# Changes to a minibinder against a prophage protein

Target prophage protein sequence: MTSKATTMKVSFGGLQLDLRLGARDIVRVERRLNESMVNMFVSSEGGMKLPPANKLLIVLQEANQTHGVSDDDLIEAFDKFLSAGKTPMDLMKIVQDLLDQAGFLGSKTEATKTEKVSGNVVSLDTPTEPTSDLD

Starting binder sequence: SLEELKKKFRETMNYFRFLERFFNMEEERIEKMLKEAEESEDFDEEYYEFLLSKLREVRRALRTNPRSRRRFLKKFRKRYREELQ

Co-folded model of the target and the binder:
Amino acid sequence: MTSKATTMKVSFGGLQLDLRLGARDIVRVERRLNESMVNMFVSSEGGMKLPPANKLLIVLQEANQTHGVSDDDLIEAFDKFLSAGKTPMDLMKIVQDLLDQAGFLGSKTEATKTEKVSGNVVSLDTPTEPTSDLD
Amino acid sequence: SLEELKKKFRETMNYFRFLERFFNMEEERIEKMLKEAEESEDFDEEYYEFLLSKLREVRRALRTNPRSRRRFLKKFRKRYREELQ
Repeated sequence: MTSKATTMKVSFGGLQLDLRLGARDIVRVERRLNESMVNMFVSSEGGMKLPPANKLLIVLQEANQTHGVSDDDLIEAFDKFLSAGKTPMDLMKIVQDLLDQAGFLGSKTEATKTEKVSGNVVSLDTPTEPTSDLD
Repeated sequence: SLEELKKKFRETMNYFRFLERFFNMEEERIEKMLKEAEESEDFDEEYYEFLLSKLREVRRALRTNPRSRRRFLKKFRKRYREELQ
């Protein structure tokens, strides 16, 4: 997790968002999701799937540094986003870029296990049923 | 159209790449947390088991990602050939 990431400026459905995910923002995201950010990318079958749009919008809302943008404003912006021919994958791409900027992907070093990742990213959720089964 | 198909290919392959990178970093983080928990003076078995369950989940996702990518590539090649006809 980069502690000093600059903001990412995004035009989203007529809104100008100024996005950044710091440690406090991640805490707010996970509280609203009632799960870890990791968990939203994992299906119950262990496969990988696109998170539901409502979860992606929560990430955008908590990452947005622009004042005065409500949840309802984002929902309206999402409606305009789709009406303009954008897709949920386009929304996911915004979130991917945000997570990349925030250091979740190891900065510039592709998929390396040895690059320094700040240990400051901590899930503050109490253990919730992240595993529904014993395998 | 061919251009739309190429765009979908790039987006989907980028998403698979993103997931691989994301889960590799998360695996490393959890492995570090497990090591720190083992070395802790106040060993918390419930926390340790929680971390193990999360690690299994992440590792399962890493194992299945290449399978999903291969299925996508197979479907894409078929559609690409159909668009060229």

All structures and outcomes here are computed predictions, and none has been confirmed by experiment.

## Phe18Leu

The Phe18Leu variant sharply reduces predicted binding relative to the starting design. Phe18, on the binder's first helix, nestles among target residues Phe41, Met92, Gln96, Leu99 and Leu105. With leucine there, the binder cannot be placed reliably on the target. Leucine is also hydrophobic, so this largely nonpolar patch probably needs the size or flat shape of the ring.

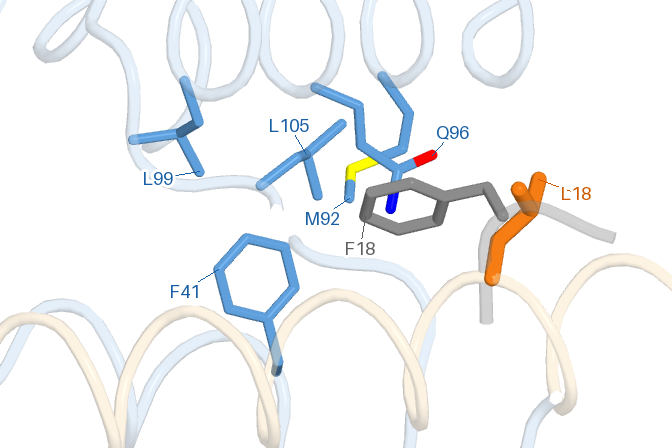
Phe18Leu, with the old side chain in gray, the new one in orange, and target Phe41, Met92, Gln96, Leu99 and Leu105 in blue. These views use one predicted model apiece and draw its polar contacts as dashes; a bond that most other predictions lack is treated as absent in the text.

## Arg21His

The computed binding call for Arg21His is a large loss against the starting design. Arg21, a turn further along the first helix, forms a salt bridge with target Asp100, hydrogen-bonds to the backbone of target Leu105, and lies against Leu105 and Ala111. The variant yields no dependable complex. Histidine is shorter and mostly uncharged, so it may lack the reach and charge this site favors.

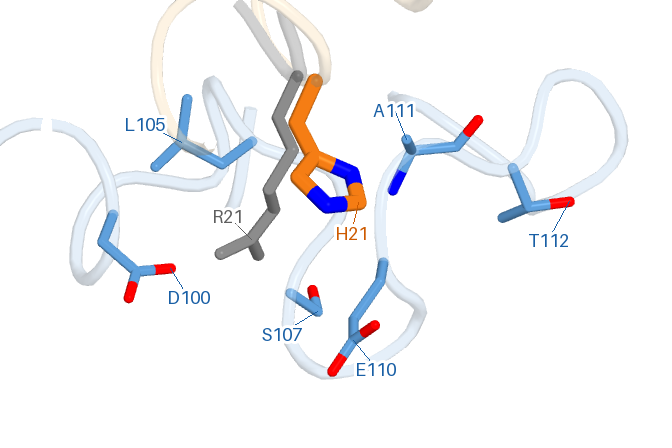
Arg21His overlaid on the earlier pose, near target Asp100, Leu105 and Ala111.

## Arg21Glu

Arg21Glu is predicted to make the binder much less potent than the starting design, and its position on the target becomes uncertain. A negative side chain replaces the positive one that pairs with target Asp100, plausibly turning attraction into repulsion.

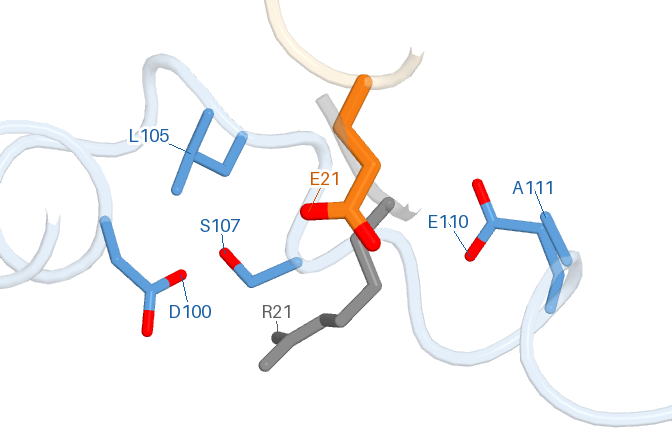
Arg21Glu with target Asp100, Leu105, Glu110 and Ala111.

## Arg29Val

What Arg29Val does to modelled binding, relative to the starting design, is reduce it. Arg29, on the first helix, has no lasting contact with the target, and the variant has no well-defined binding mode, so contacts do not explain the loss. One possibility is that valine, which branches close to the backbone, suits the helix less well.

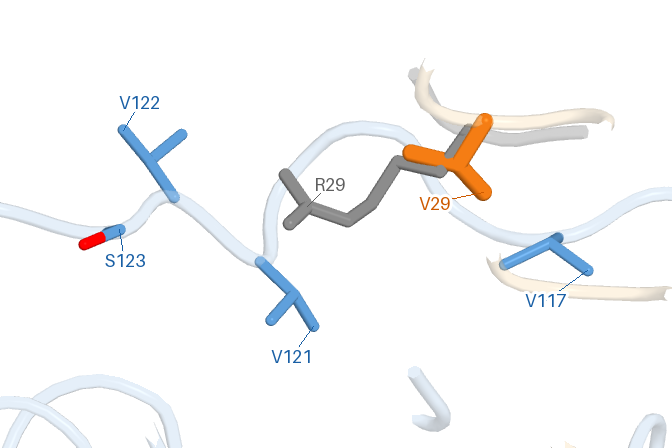
Arg29Val overlaid on the earlier pose, with target Val117, Val121, Val122 and Ser123.

## Glu26Val

For Glu26Val, the predicted result is a large loss of binding, and the starting design remains the current lead. Glu26, on the first helix, rests against target Val38. Valine might seem a natural partner for that nonpolar residue, yet no trustworthy complex emerges. Glutamate's length, charge or greater tendency to form a helix may matter more than a hydrophobic match.

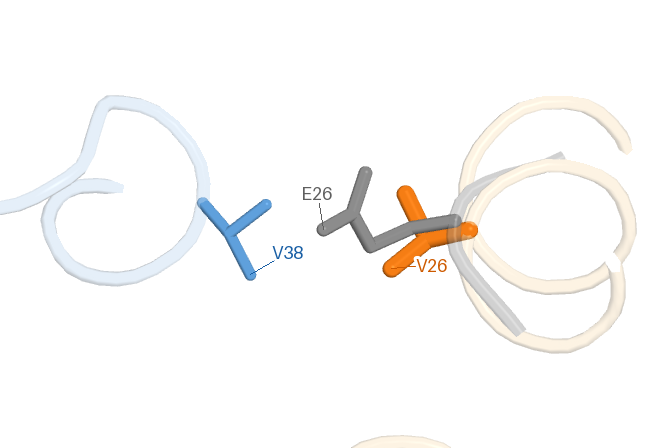
Glu26Val overlaid on the earlier pose, beside target Val38.

## Arg60His

Arg60His is expected to leave the binder about as potent as the current lead. Arg60, on the second helix, touches target loop residue Gly46, whereas histidine finds no regular partner. As the binder shifts, its Thr12 reaches target Met48 and its Ser68 hydrogen-bonds to the Gly46 backbone, while the losses include the salt bridge from binder Lys7 to target Asp90. These exchanges may roughly cancel, and the change is not kept.

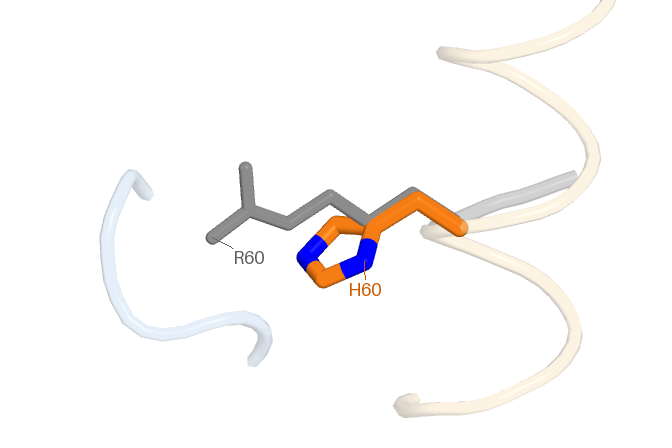
Arg60His with the old binder overlaid on the new pose and no target residue close enough to draw.

## Met25Asn

The Met25Asn variant improves predicted binding and becomes the current lead. Met25, on the first helix, lies against target loop residues Leu105 and Gly106. Asparagine keeps those contacts, also touches target Phe104, and hydrogen-bonds to its backbone. Loops often leave backbone groups free to pair with a short amide, which may explain the gain.

The binder also moves, bringing its Val58 onto target Val38. Binder Lys7 loses its salt bridge with target Asp90, and binder Thr64 its hydrogen bond to target Gly46.

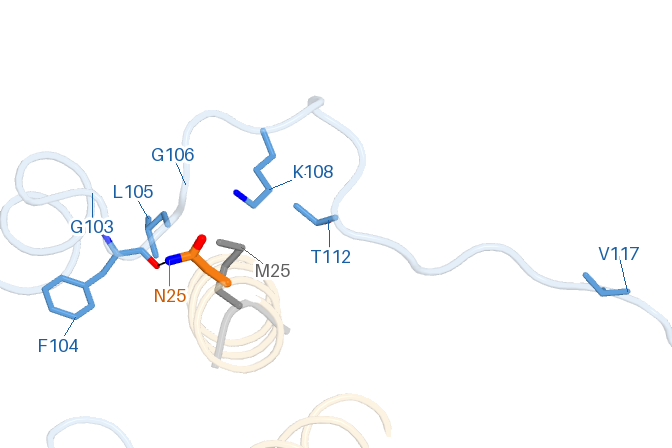
Met25Asn beside target Gly103, Phe104, Leu105 and Gly106.

## Arg21Glu on the Met25Asn background

The computed binding call for Arg21Glu is a loss against the current lead. Here binder Arg21 only leans on target Leu105, as does the glutamate, so a broken salt bridge cannot be the explanation. The binder shifts, and its Val58 leaves target Val38. Together with the earlier variants at position 21, this suggests a preference for a long, positive side chain even without a direct charge pair.

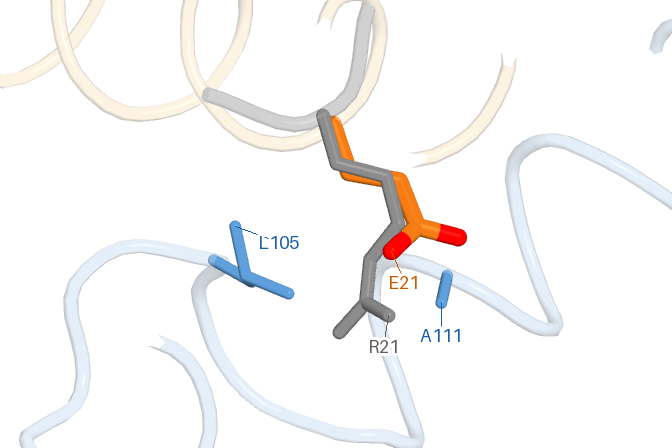
Arg21Glu with target Leu105 and Ala111, the old binder overlaid on the new pose.

## Glu26Trp

Glu26Trp is predicted to make the binder less potent than the current lead. Tryptophan keeps glutamate's contact with target Val38 and also reaches target Phe104, while a shift lets binder Lys54 hydrogen-bond to target Asn39. These added contacts do not account for the decline. Since both valine and tryptophan fare worse, this position may prefer a flexible, charged residue to a hydrophobic one.

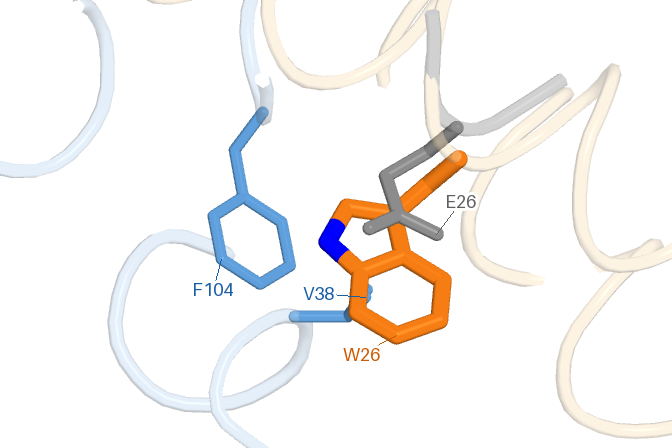
Glu26Trp beside target Val38 and Phe104.

## Phe18Leu on the Met25Asn background

What Phe18Leu does to modelled binding, relative to the current lead, is reduce it greatly. Binder Phe18 still sits against target Phe41, Met92, Gln96, Leu99 and Leu105, and leucine again leaves the complex poorly defined. The hydrogen bond from binder Asn25 apparently cannot make up for the missing ring.

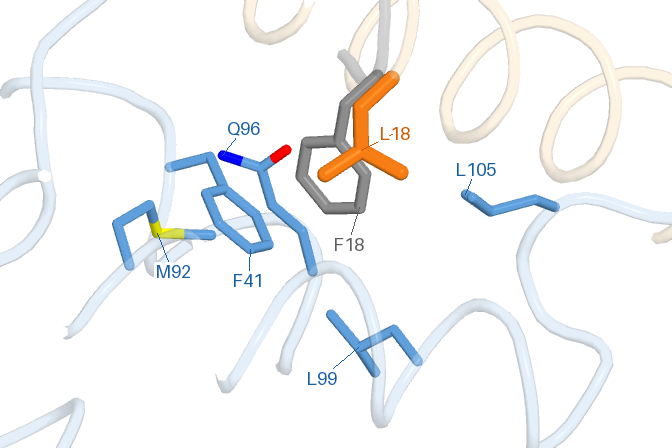
Phe18Leu overlaid on the earlier pose, among target Phe41, Met92, Gln96, Leu99 and Leu105.

## Asn65Asp

For Asn65Asp, the prediction is a large loss of binding against the current lead. Asn65, on the second helix, rests on target Met48, but aspartate holds no consistent contact. The two side chains are nearly the same shape, which points to charge: a carboxylate is costly to pull out of water and place beside a nonpolar methionine.

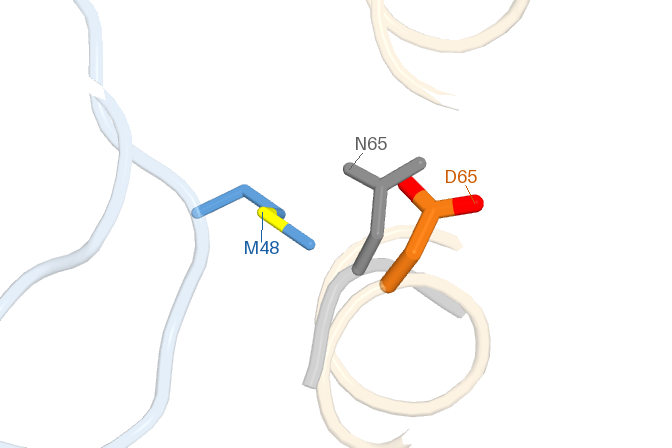
Asn65Asp near target Met48, the old binder overlaid on the new pose.

## Ile30Val

Ile30Val is expected to make the binder more potent, and the current lead becomes Met25Asn+Ile30Val. Neither side chain at this first-helix position stays in touch with the target, so direct contacts offer no explanation. The binder does shift, and removing one carbon may alter how its helices fit together and present their binding surface.

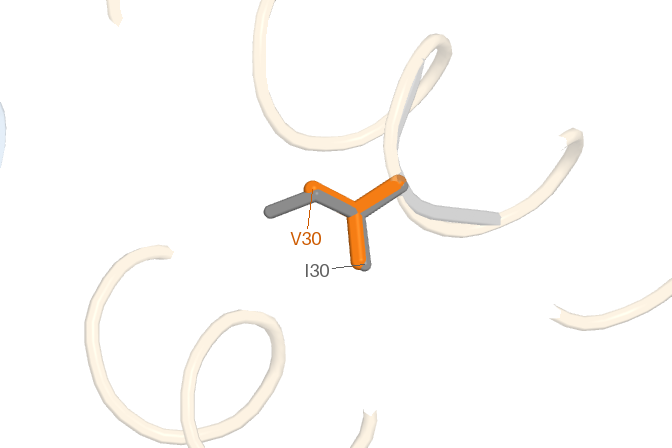
Ile30Val with the old binder overlaid on the new pose and no target residue near enough to show.

## Phe18Leu on the Met25Asn+Ile30Val background

The Phe18Leu variant severely weakens predicted binding relative to the current lead. Phenylalanine occupies the same target patch around Phe41, Met92 and Leu99, and leucine once more gives no reliable placement. The same result on three backgrounds suggests that this ring anchors the interface.

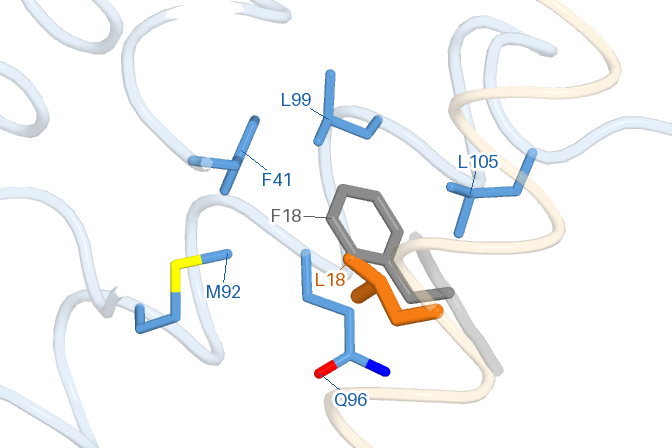
Phe18Leu with target Phe41, Met92, Gln96, Leu99 and Leu105.

## Arg69Gln

The computed binding call for Arg69Gln is essentially no change, and the current lead stands. Neither arginine nor glutamine at this second-helix position engages the target persistently, although a shift brings binder Tyr15 against target Lys49. The positive charge here seems to contribute little.

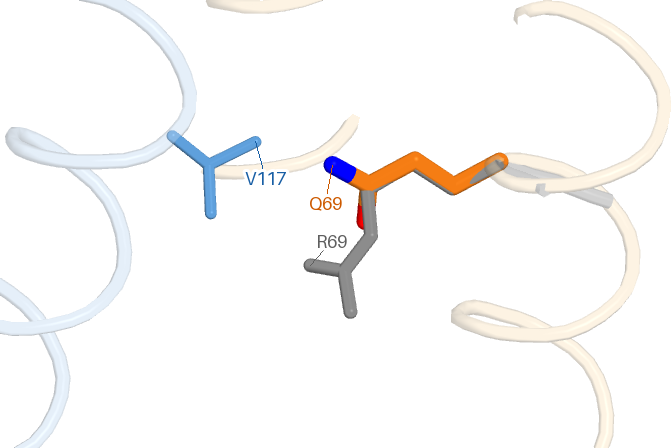
Arg69Gln with target Val117, the old binder overlaid on the new pose.

## Thr64Ile

Thr64Ile is predicted to make the binder more potent than the current lead, and it is carried forward. Both side chains at this second-helix position lie against target loop residues Gly46, Gly47 and Met48. Threonine's hydrogen bond to Gly46 is already gone in this background, so trading its hydroxyl for more hydrocarbon probably costs little and suits the methionine. The binder also shifts so that its Glu11 forms a salt bridge with target Lys93, which may contribute.

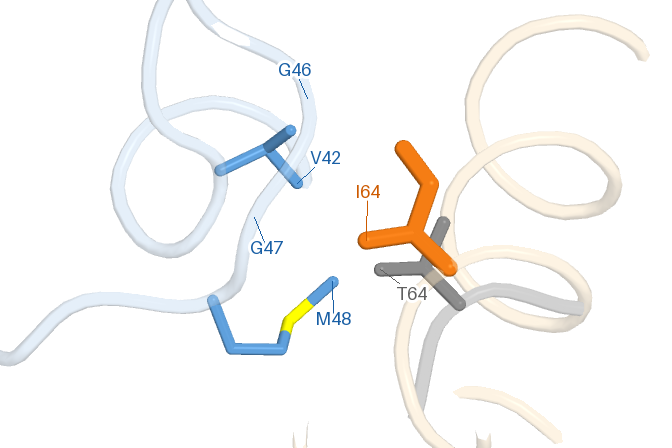
Thr64Ile beside target Val42, Gly46, Gly47 and Met48.

## Leu19Phe

What Leu19Phe does to modelled binding, relative to the current lead, is reduce it. Leu19, on the first helix, meets target Phe41 and Met48, and so does phenylalanine. The binder moves, however: its Tyr15 reaches target Gln96, while its Glu11 leaves the like-charged target Asp90 but also loses the salt bridge with Lys93. The larger ring may crowd a site that leucine already fills.

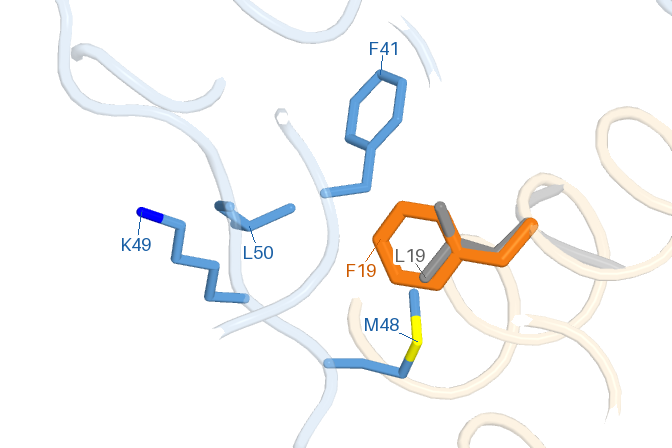
Leu19Phe with target Phe41, Met48, Lys49 and Leu50, the old binder overlaid on the new pose.

## Met25Asn+Ile30Val+Thr64Ile

The best design overall is Met25Asn+Ile30Val+Thr64Ile, whose predicted binding is far better than that of the starting design.

Final binder sequence: SLEELKKKFRETMNYFRFLERFFNNEEERVEKMLKEAEESEDFDEEYYEFLLSKLREVRRALRINPRSRRRFLKKFRKRYREELQ

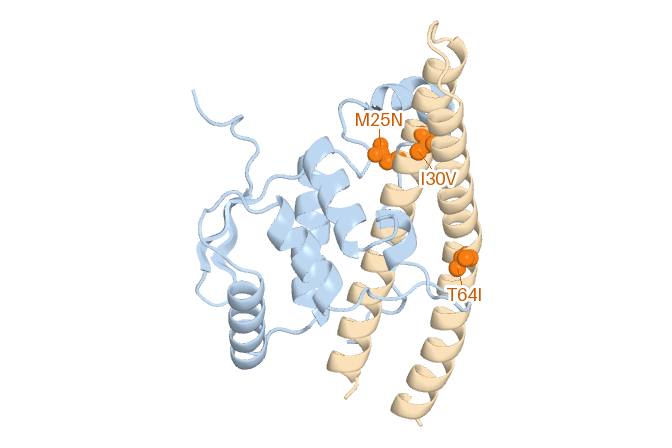
The final complex, with the target in pale blue, the binder in pale orange, and the Met25Asn, Ile30Val and Thr64Ile side chains as orange spheres.

## What this target wants from a binder

The predictions favor a hydrophobic, largely aromatic face on the binder's first helix. Binder Tyr15, Phe18, Leu19, Phe22 and Phe23 gather around target Phe41 and extend to its nonpolar neighbors. Size appears to matter position by position: phenylalanine is strongly preferred to leucine at 18, while leucine does better than phenylalanine at 19. The roles of the others rest on modelled contacts alone.

Around this core, the predictions favor binder side chains that suit the target's loops: arginine at 21 beside target Leu105, a short amide at 25 for the target Phe104 backbone, and nonpolar isoleucine at 64 with neutral asparagine at 65 against target Met48. They also favor glutamate at 26 and, away from direct contact, arginine at 29 and valine at 30. Positions 60 and 69 tolerate the changes tried.

The changes to avoid, by these predictions, are losing the ring at 18, adding one at 19, histidine or glutamate at 21, valine or tryptophan at 26, valine at 29, and a negative charge at 65.